Q: The target is Universal stress protein F from Alphaproteobacteria: MYKNILVPIALDHDRNTSEALAIANAISEDGAKITALHVMEEVPAYVAQYLPEGQLEDNVNELERRLQDELKDASNVSIAVISGHAGHAIVDYAKDNKVDCIVVASHRPGLTDFFLGSTAARVVRHAPCAVHVSR

The starting minibinder is: SIEEIAEELKKKYPGKKPGEIAFEAMAKALKGDPEAKEALIKVYEYLQERRERSGFSEEEFLEDFASMLALLFGSEAADLQYSILERLEQ

Every structure and binding effect here is computed, not measured.

What happens to affinity when binder Ser75 goes to Val and Glu86 to Asp, both in helix 5 and neither in steady contact with the target?

A: Predicted affinity rises, and this mutant becomes the current lead. The pose shifts: Val75 rests against target Glu62 and Arg66, while Asp86 forms salt bridges with Arg15 and Arg108, despite nearby Asp12's neighbour Asp14 sharing its charge. Either new attachment may help.

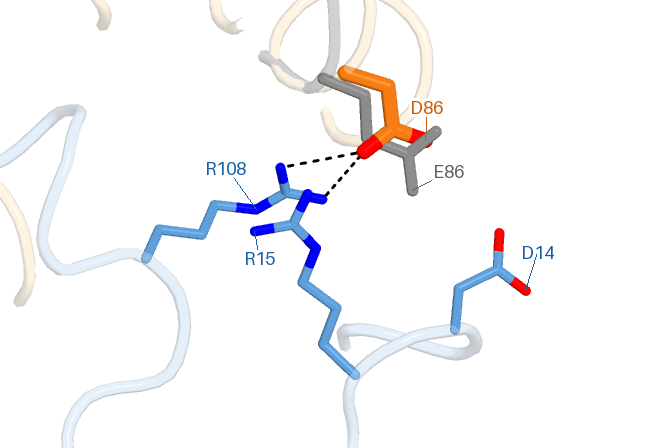
Glu86 to Asp near target Asp14, Arg15 and Arg108, with the old side chain gray, the new orange and the target blue. Only one of the repeated predictions is pictured each time, with dashes for its possible hydrogen bonds; a bond that most other predictions lack is treated as absent in the text.

Q: Would Ser57 to His with Ala70 to Gln mature affinity? Ser57, in a loop, grazes target Asp113 and Gly117; Ala70, in helix 4, grazes Leu11, Asn59 and Leu63.

A: No, predicted affinity erodes sharply, and no reliable pose emerges. One or both sites may lack room for a larger side chain.

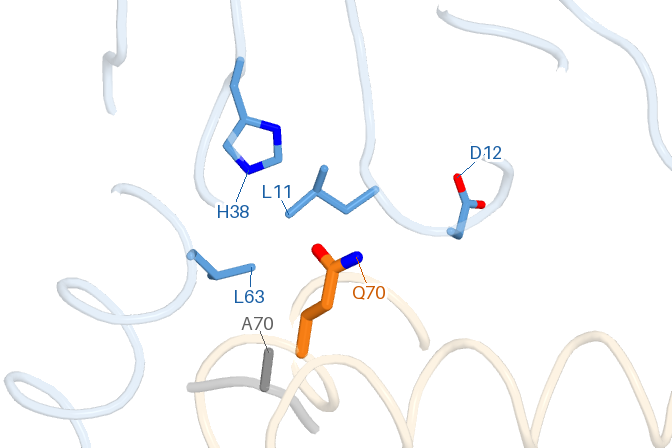
Ala70 to Gln near target Leu11, Asp12, His38 and Leu63.

Q: Are Glu35 to Arg, Glu60 to Ala, Ala66 to Gly and Leu71 to Asn likely to reinforce the interaction? Glu35 touches target Tyr50, Glu60 hydrogen-bonds to Ser118 and Thr119, Ala66 brushes Leu11, and Leu71 lies against Glu41, Val43, Leu56 and Val60.

A: No, it is predicted to be badly undermined. Arg35 and Asn71 gain hydrogen bonds to the target backbone, but Ala60 loses those of the glutamate, Gly66 has no steady contact, and Asn71 leaves Leu56 and Val60. Losing a polar anchor and hydrophobic contact probably outweighs the gains.

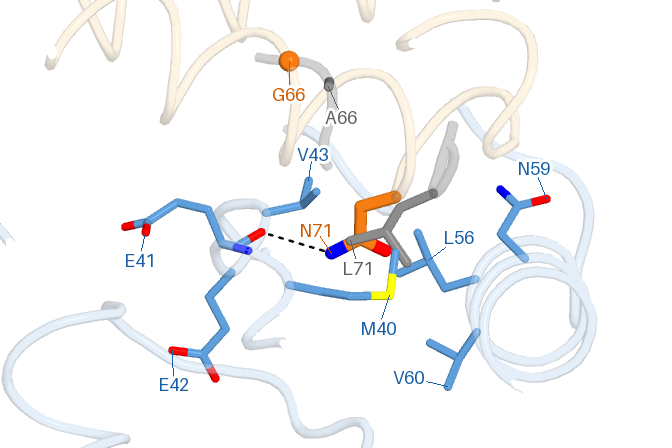
Leu71 to Asn and Ala66 to Gly, with target Met40, Glu41, Val43, Leu56 and Val60.

Q: How does a mutant with Met68 to Val, Ala70 to Val, Glu76 to Ala and Glu89 to Gln stack up? Met68 contacts target Glu41 and Val43, Ala70 skims Leu11, Glu76 sits near like-charged Glu62, and Glu89 pairs with Arg15 and Arg108.

A: Far behind the current lead in predicted binding, with no dependable pose. Branched valines may fit helix 4 poorly, and glutamine cannot form salt bridges.

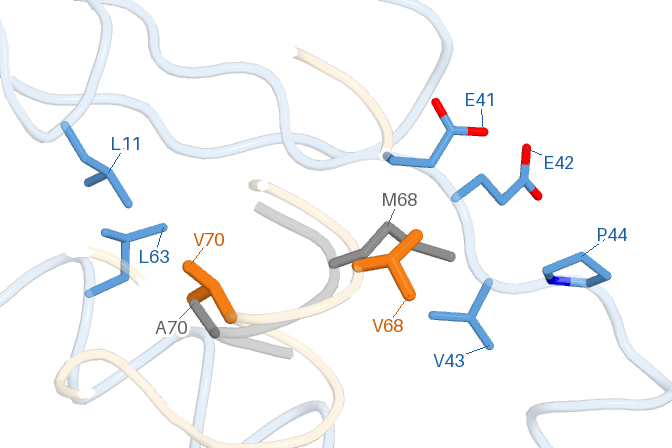
Met68 to Val and Ala70 to Val, with target Leu11, Glu41, Val43 and Leu63.

Q: Does combining Pro18 to Phe, Ser57 to Leu and Val75 to Tyr outperform the current lead? Pro18 touches target Leu111, Ser57 skirts Gly117, and Val75 meets Glu62 and Arg66.

A: No, it is predicted to underperform by a wide margin. Phe18 keeps Leu111, Leu57 only grazes Ser118, and Tyr75 reaches Leu11. The pose shifts and binder Glu59 loses target Ser106, so the added bulk may displace the binder.

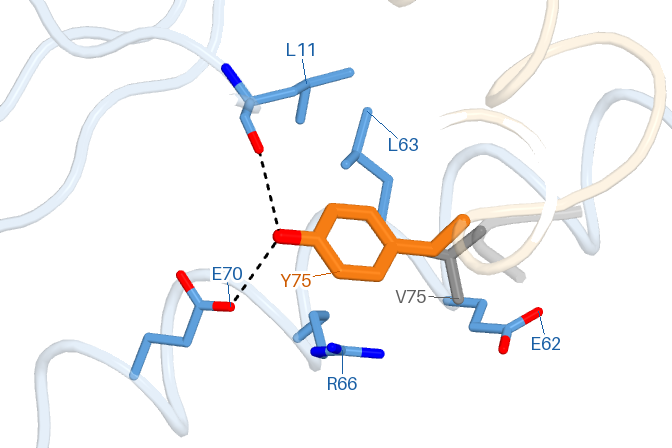
Val75 to Tyr among target Leu11, Glu62, Leu63 and Arg66.

Q: What do Glu38 to Pro, Arg50 to Gln, Ala78 to Gly and Leu88 to Phe do to affinity? Glu38 rests on target Tyr50, Arg50 forms a salt bridge with Glu41, Ala78 brushes Leu11, and Leu88 has no steady partner.

A: Predicted affinity falls steeply, and the binder cannot be placed with confidence. Proline and glycine tend to destabilize helices, and Gln50 lacks the bridging charge; any of these could contribute.

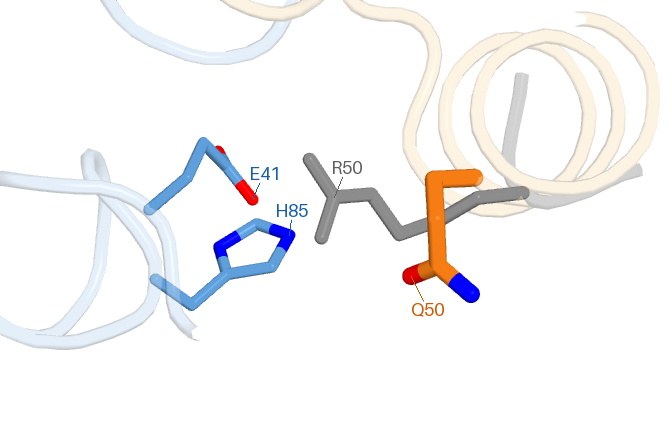
Arg50 to Gln near target Glu41 and His85.

Q: Would Glu76 to Asp with Glu89 to Met count as affinity-maturing? Glu76 is near target Glu62; Glu89 bridges to Arg15 and Arg108 and touches Leu111.

A: No, computed affinity erodes. Asp76 still faces a like charge, and Met89 keeps Leu111 but gives up the salt bridges, the likelier cost.

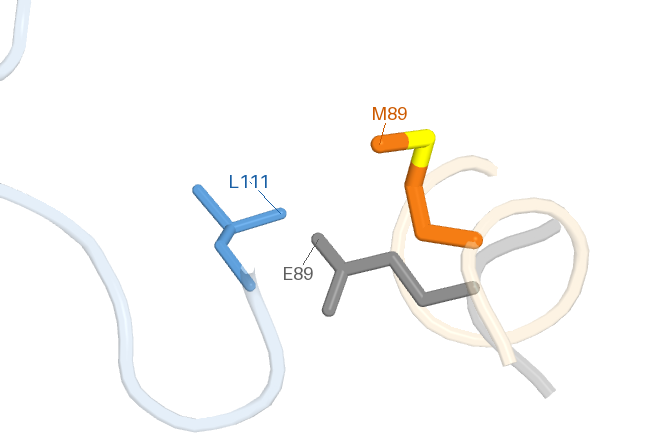
Glu89 to Met beside target Leu111.

Q: Is the interaction reinforced by Tyr46 to Phe, Phe56 to Glu, Glu60 to Asp and Tyr82 to Phe? Tyr46 contacts target Pro44, Phe56 meets His85 and Ser118, Glu60 bonds to the Ser118–Thr119 backbone and Thr119's side chain, and Tyr82 covers Leu11 and Asp12.

A: Yes, the prediction is that it is reinforced, making this the current lead. Both new phenylalanines keep their partners, Phe82 adds a backbone hydrogen bond to Arg108, and Glu56 only skims Ser118. Asp60 now bonds to both target hydroxyls as well as the backbone, and binder Ser57 also engages Ser118. The shorter acid may suit this helix end, though its share cannot be isolated.

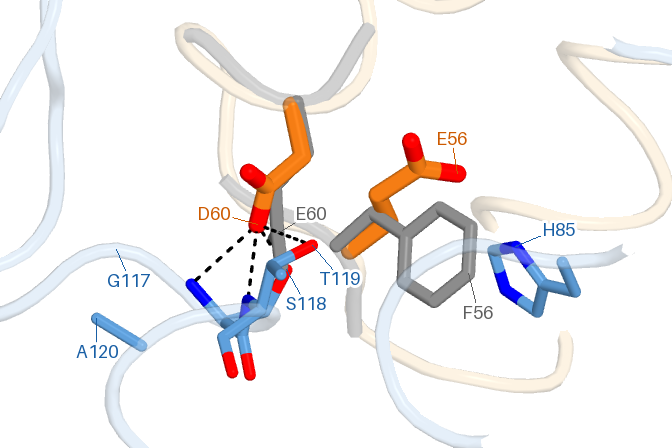
Glu60 to Asp and Phe56 to Glu, with target His85, Ser118 and Thr119.

Q: How does adding Val43 to Gly, Ser54 to Glu and Glu59 to Ser compare? Binder Val43 touches target Val47, Ser54 has no steady contact, and Glu59 lies along Ser106, His107 and Thr112.

A: It comes out ahead in predicted binding and becomes the current lead. Glu54 hydrogen-bonds to target His85, and binder Leu47 reaches Glu41, while Gly43 and Ser59 make only glancing contact. The new bond may help, or the smaller residues may let the binder settle.

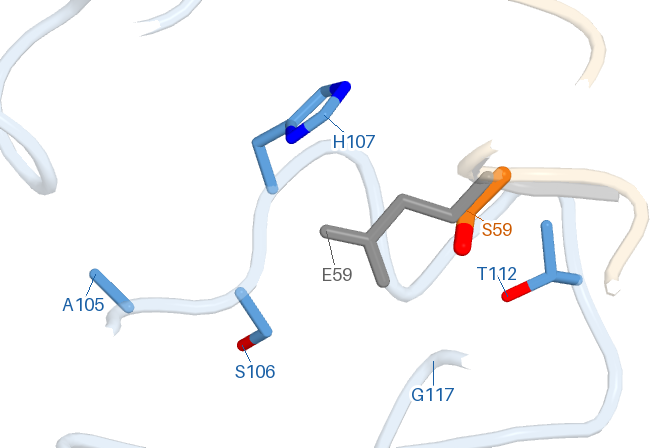
Glu59 to Ser near target Ser106, His107 and Thr112.

Q: Does Glu63 to Tyr with Phe73 to Trp outperform it? Glu63 hydrogen-bonds to the backbone of target Leu11 and Asp12; Phe73 brushes Leu51, Gln55 and Asn59.

A: No, it underperforms in the prediction. Tyr63 bonds to Asp12's side chain instead, and Trp73 gains nothing. A carboxylate probably suits those backbone amides better.

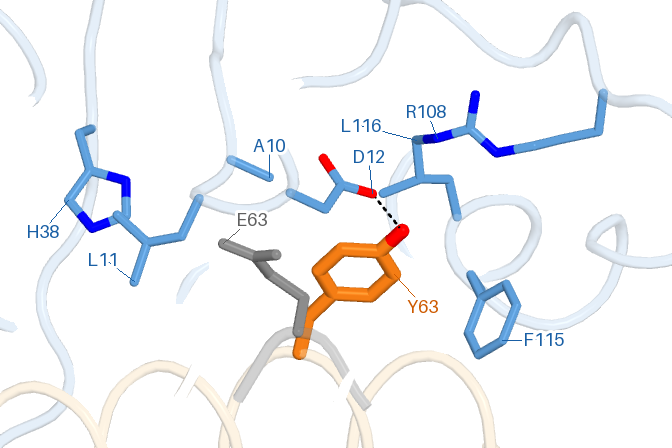
Glu63 to Tyr beside target Ala10, Leu11 and Asp12.

Q: What happens to affinity with Ala39 to Leu, Leu71 to Ile and Glu89 to Asp? Ala39 grazes target Val47, Tyr50 and Leu51, Leu71 contacts Met40, Glu41, Val43 and Val60, and Glu89 pairs with Arg108.

A: Modelled affinity falls. Leu39 gains Leu51, but Ile71 trades Glu41 and Val60 for Leu56, and Asp89 loses the salt bridge, perhaps being too short.

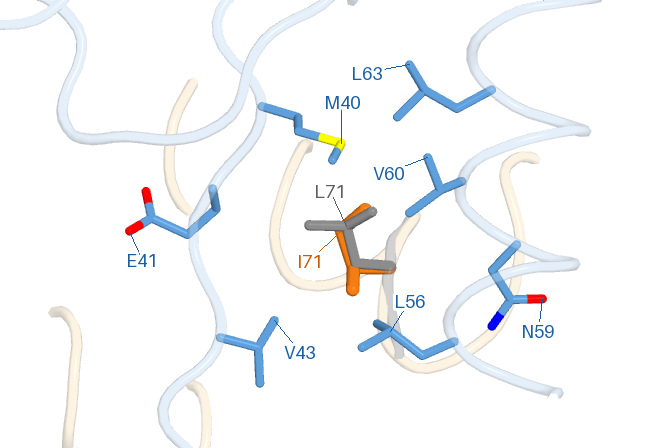
Leu71 to Ile among target Met40, Val43, Leu56 and Val60.

Q: Would Asp60 to Leu with Met68 to Asn mature affinity? Asp60 bonds to target Ser118 and Thr119, and Met68 rests on Val43.

A: No, predicted affinity drops heavily. Leu60 cannot make those hydrogen bonds, binder Ser57 loses its grip too, and Asn68 leaves Val43. Each site seems to receive the opposite of the chemistry it prefers.

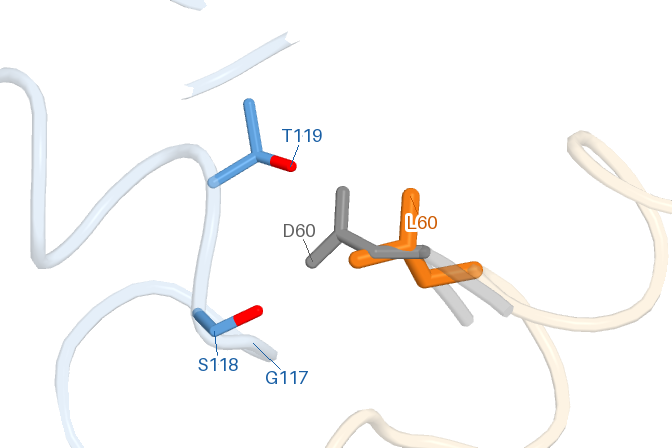
Asp60 to Leu near target Gly117, Ser118 and Thr119.

Q: Might Asp60 to Glu, Ala66 to Ser, Phe82 to Met and Leu88 to Gln reinforce the interaction? Asp60 holds target Ser118 and Thr119, Phe82 covers Leu11 and Asp12, Ala66 skims Leu11, and Leu88 skims Leu111.

A: No, it is expected to weaken. Glu60 misses Thr119's hydroxyl, Met82 keeps only Asp12, and Ser66 and Gln88 have no steady partners. Binder Ser57 also loses bonds to Ser118, suggesting that the longer acid disturbs its neighbour.

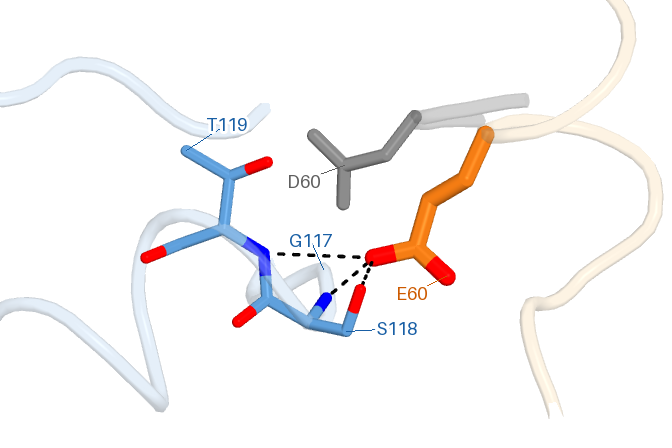
Asp60 to Glu beside target Gly117, Ser118 and Thr119.

Q: Where does Glu54 to Asp with Leu72 to Tyr stand? Glu54 bonds to target His85, and Leu72 nestles against Val43, Val47 and Leu51.

A: Far behind on predicted binding. Asp54 loses the hydrogen bond. Tyr72 keeps the leucine's partners, but binder Met68 loses target Val43, possibly through crowding. These contacts only partly explain so large a drop.

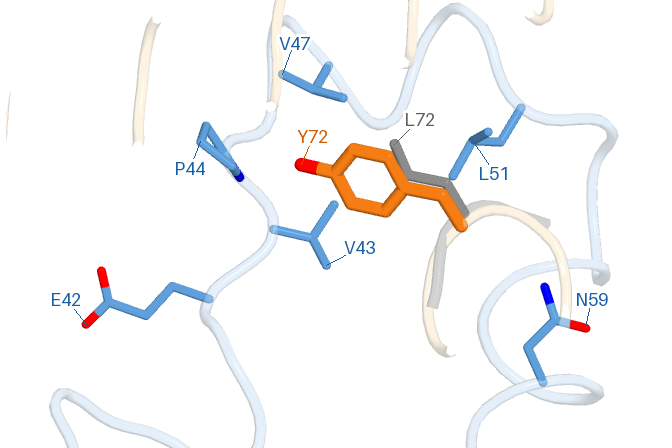
Leu72 to Tyr among target Val43, Val47 and Leu51.

Q: Do Glu38 to Val, Asp60 to Lys and Glu63 to Asn outperform the current lead? Glu38 touches target Tyr50, Asp60 bonds to Ser118 and Thr119, and Glu63 to Leu11 and Asp12.

A: No, the mutant is predicted to do much worse. Val38 keeps Tyr50, but Lys60 and Asn63 lose their hydrogen bonds. Lysine cannot accept bonds from backbone amides, and asparagine may not reach.

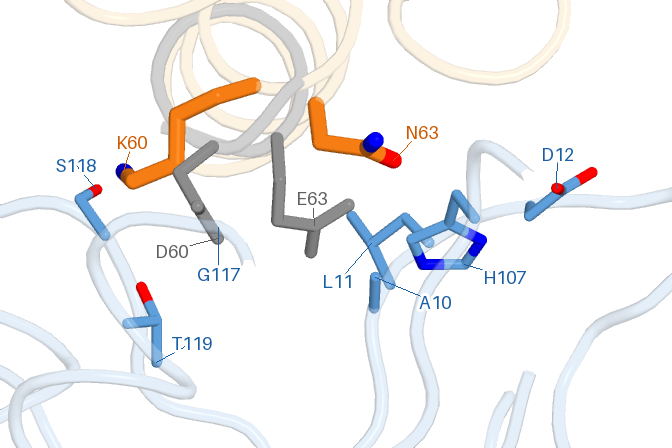
Glu63 to Asn and Asp60 to Lys, with target Leu11, Asp12, Ser118 and Thr119.

Q: How does affinity respond to Glu38 to Arg with Glu56 to Leu? Glu38 leans on target Tyr50, and Glu56 grazes His85 and Ser118.

A: It falls in the prediction. Arg38 keeps Tyr50 and Leu56 still skims Ser118. The cost may be indirect, since neighbouring binder Ser57 loses hydrogen bonds to Ser118.

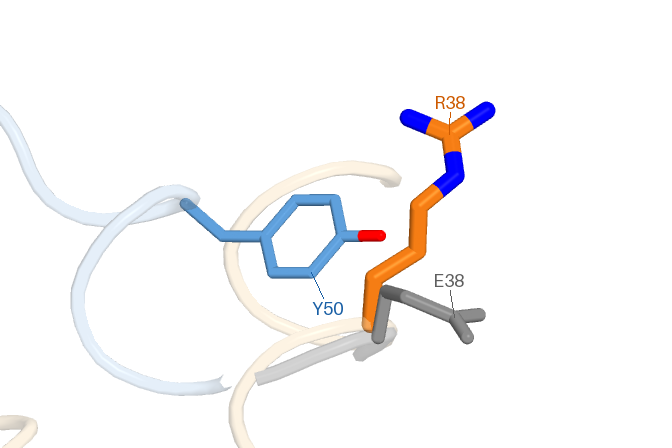
Glu38 to Arg beside target Tyr50.

Q: Would Lys31 to Glu with Glu38 to Gln be affinity-maturing? Lys31, in a loop, has no steady contact, and Glu38 touches target Tyr50.

A: No, predicted affinity stays about flat, and the current lead is kept. Glu31 remains unengaged and Gln38 keeps Tyr50, so that contact seems not to need a charge.

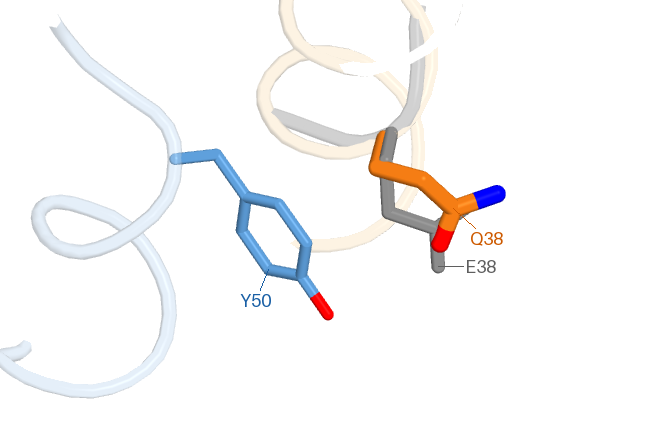
Glu38 to Gln beside target Tyr50.

Q: Are Ser67 to Trp, Leu71 to His and Leu72 to Ile likely to reinforce binding? Ser67 bonds to target Glu41's backbone, Leu71 contacts Met40, Val43 and Val60, and Leu72 meets Val43, Val47 and Leu51.

A: No, modelled binding is severely undermined. Trp67 swaps its bond for contact with Ala10, Leu11 and His38, His71 bonds to Glu41's backbone, and Ile72 loses Val47. The large indole and a polar ring among hydrophobic residues may both fit poorly.

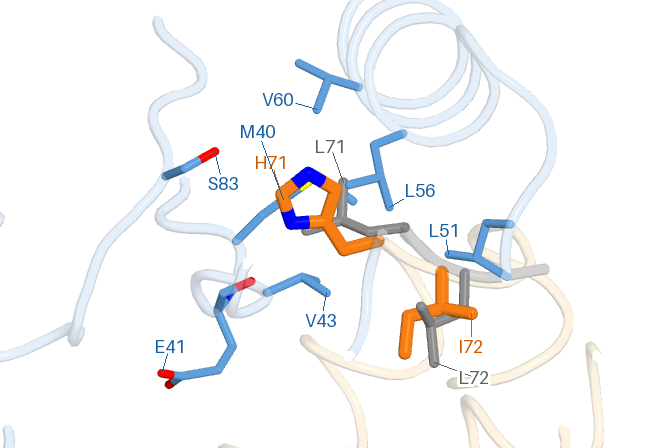
Leu71 to His and Leu72 to Ile, with target Met40, Val43, Leu51 and Val60.

Q: How does a mutant with Glu54 to His, Asp64 to Gly and Leu72 to Phe stack up? Glu54 bonds to target His85, Asp64 sits near like-charged Glu41, and Leu72 contacts Val43, Val47 and Leu51.

A: Behind in predicted binding. Gly64 removes the like charge, but His54 loses His85. Phe72 keeps its partners while binder Met68 loses target Val43, as with tyrosine, again hinting at crowding.

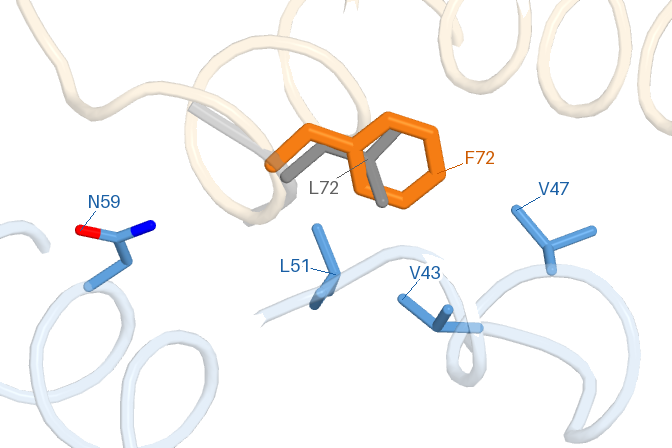
Leu72 to Phe among target Val43, Val47 and Leu51.

Q: Which design is best overall?

A: The ninth mutant, predicted to bind far better than the start. It carries Gly43, Phe46, Glu54, Glu56, Ser59, Asp60, Val75, Phe82 and Asp86: SIEEIAEELKKKYPGKKPGEIAFEAMAKALKGDPEAKEALIKGYEFLQERREREGESESDFLEDFASMLALLFGVEAADLQFSILDRLEQ

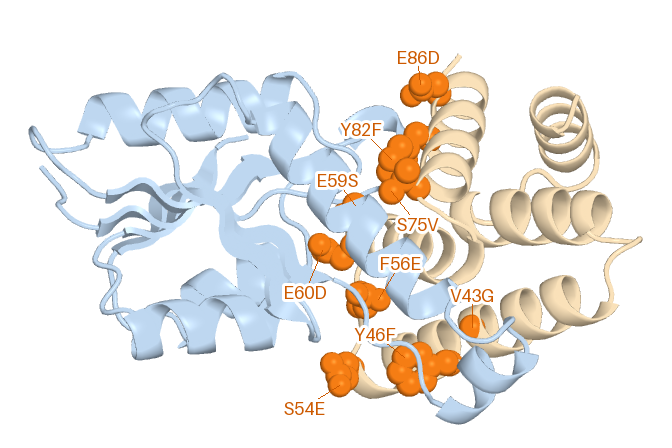
The final complex, target pale blue and binder pale orange, with side chains that differ from the start as orange spheres.

Q: What does this target want from a binder?

A: The predictions favor hydrophobic packing flanked by polar anchors, though the mutations came in groups, so individual roles are inferred. Binder Met68, Leu71 and Leu72 cover the surface around target Val43, with Val75 against Leu63 and Phe82 against Leu11. Binder Asp60 and Ser57 hold target Ser118 and Thr119, while Glu63 accepts backbone hydrogen bonds from Leu11 and Asp12.

Length and charge appear to matter: binder Glu54 reaches target His85, Arg50 pairs with Glu41, and Asp86 and Glu89 pair with Arg108. Position 38 tolerates glutamine. The predictions argue against enlarging positions 57, 67 and 70, replacing the leucines at 71 and 72, removing the acids at 60, 63 and 89, or putting proline within a helix.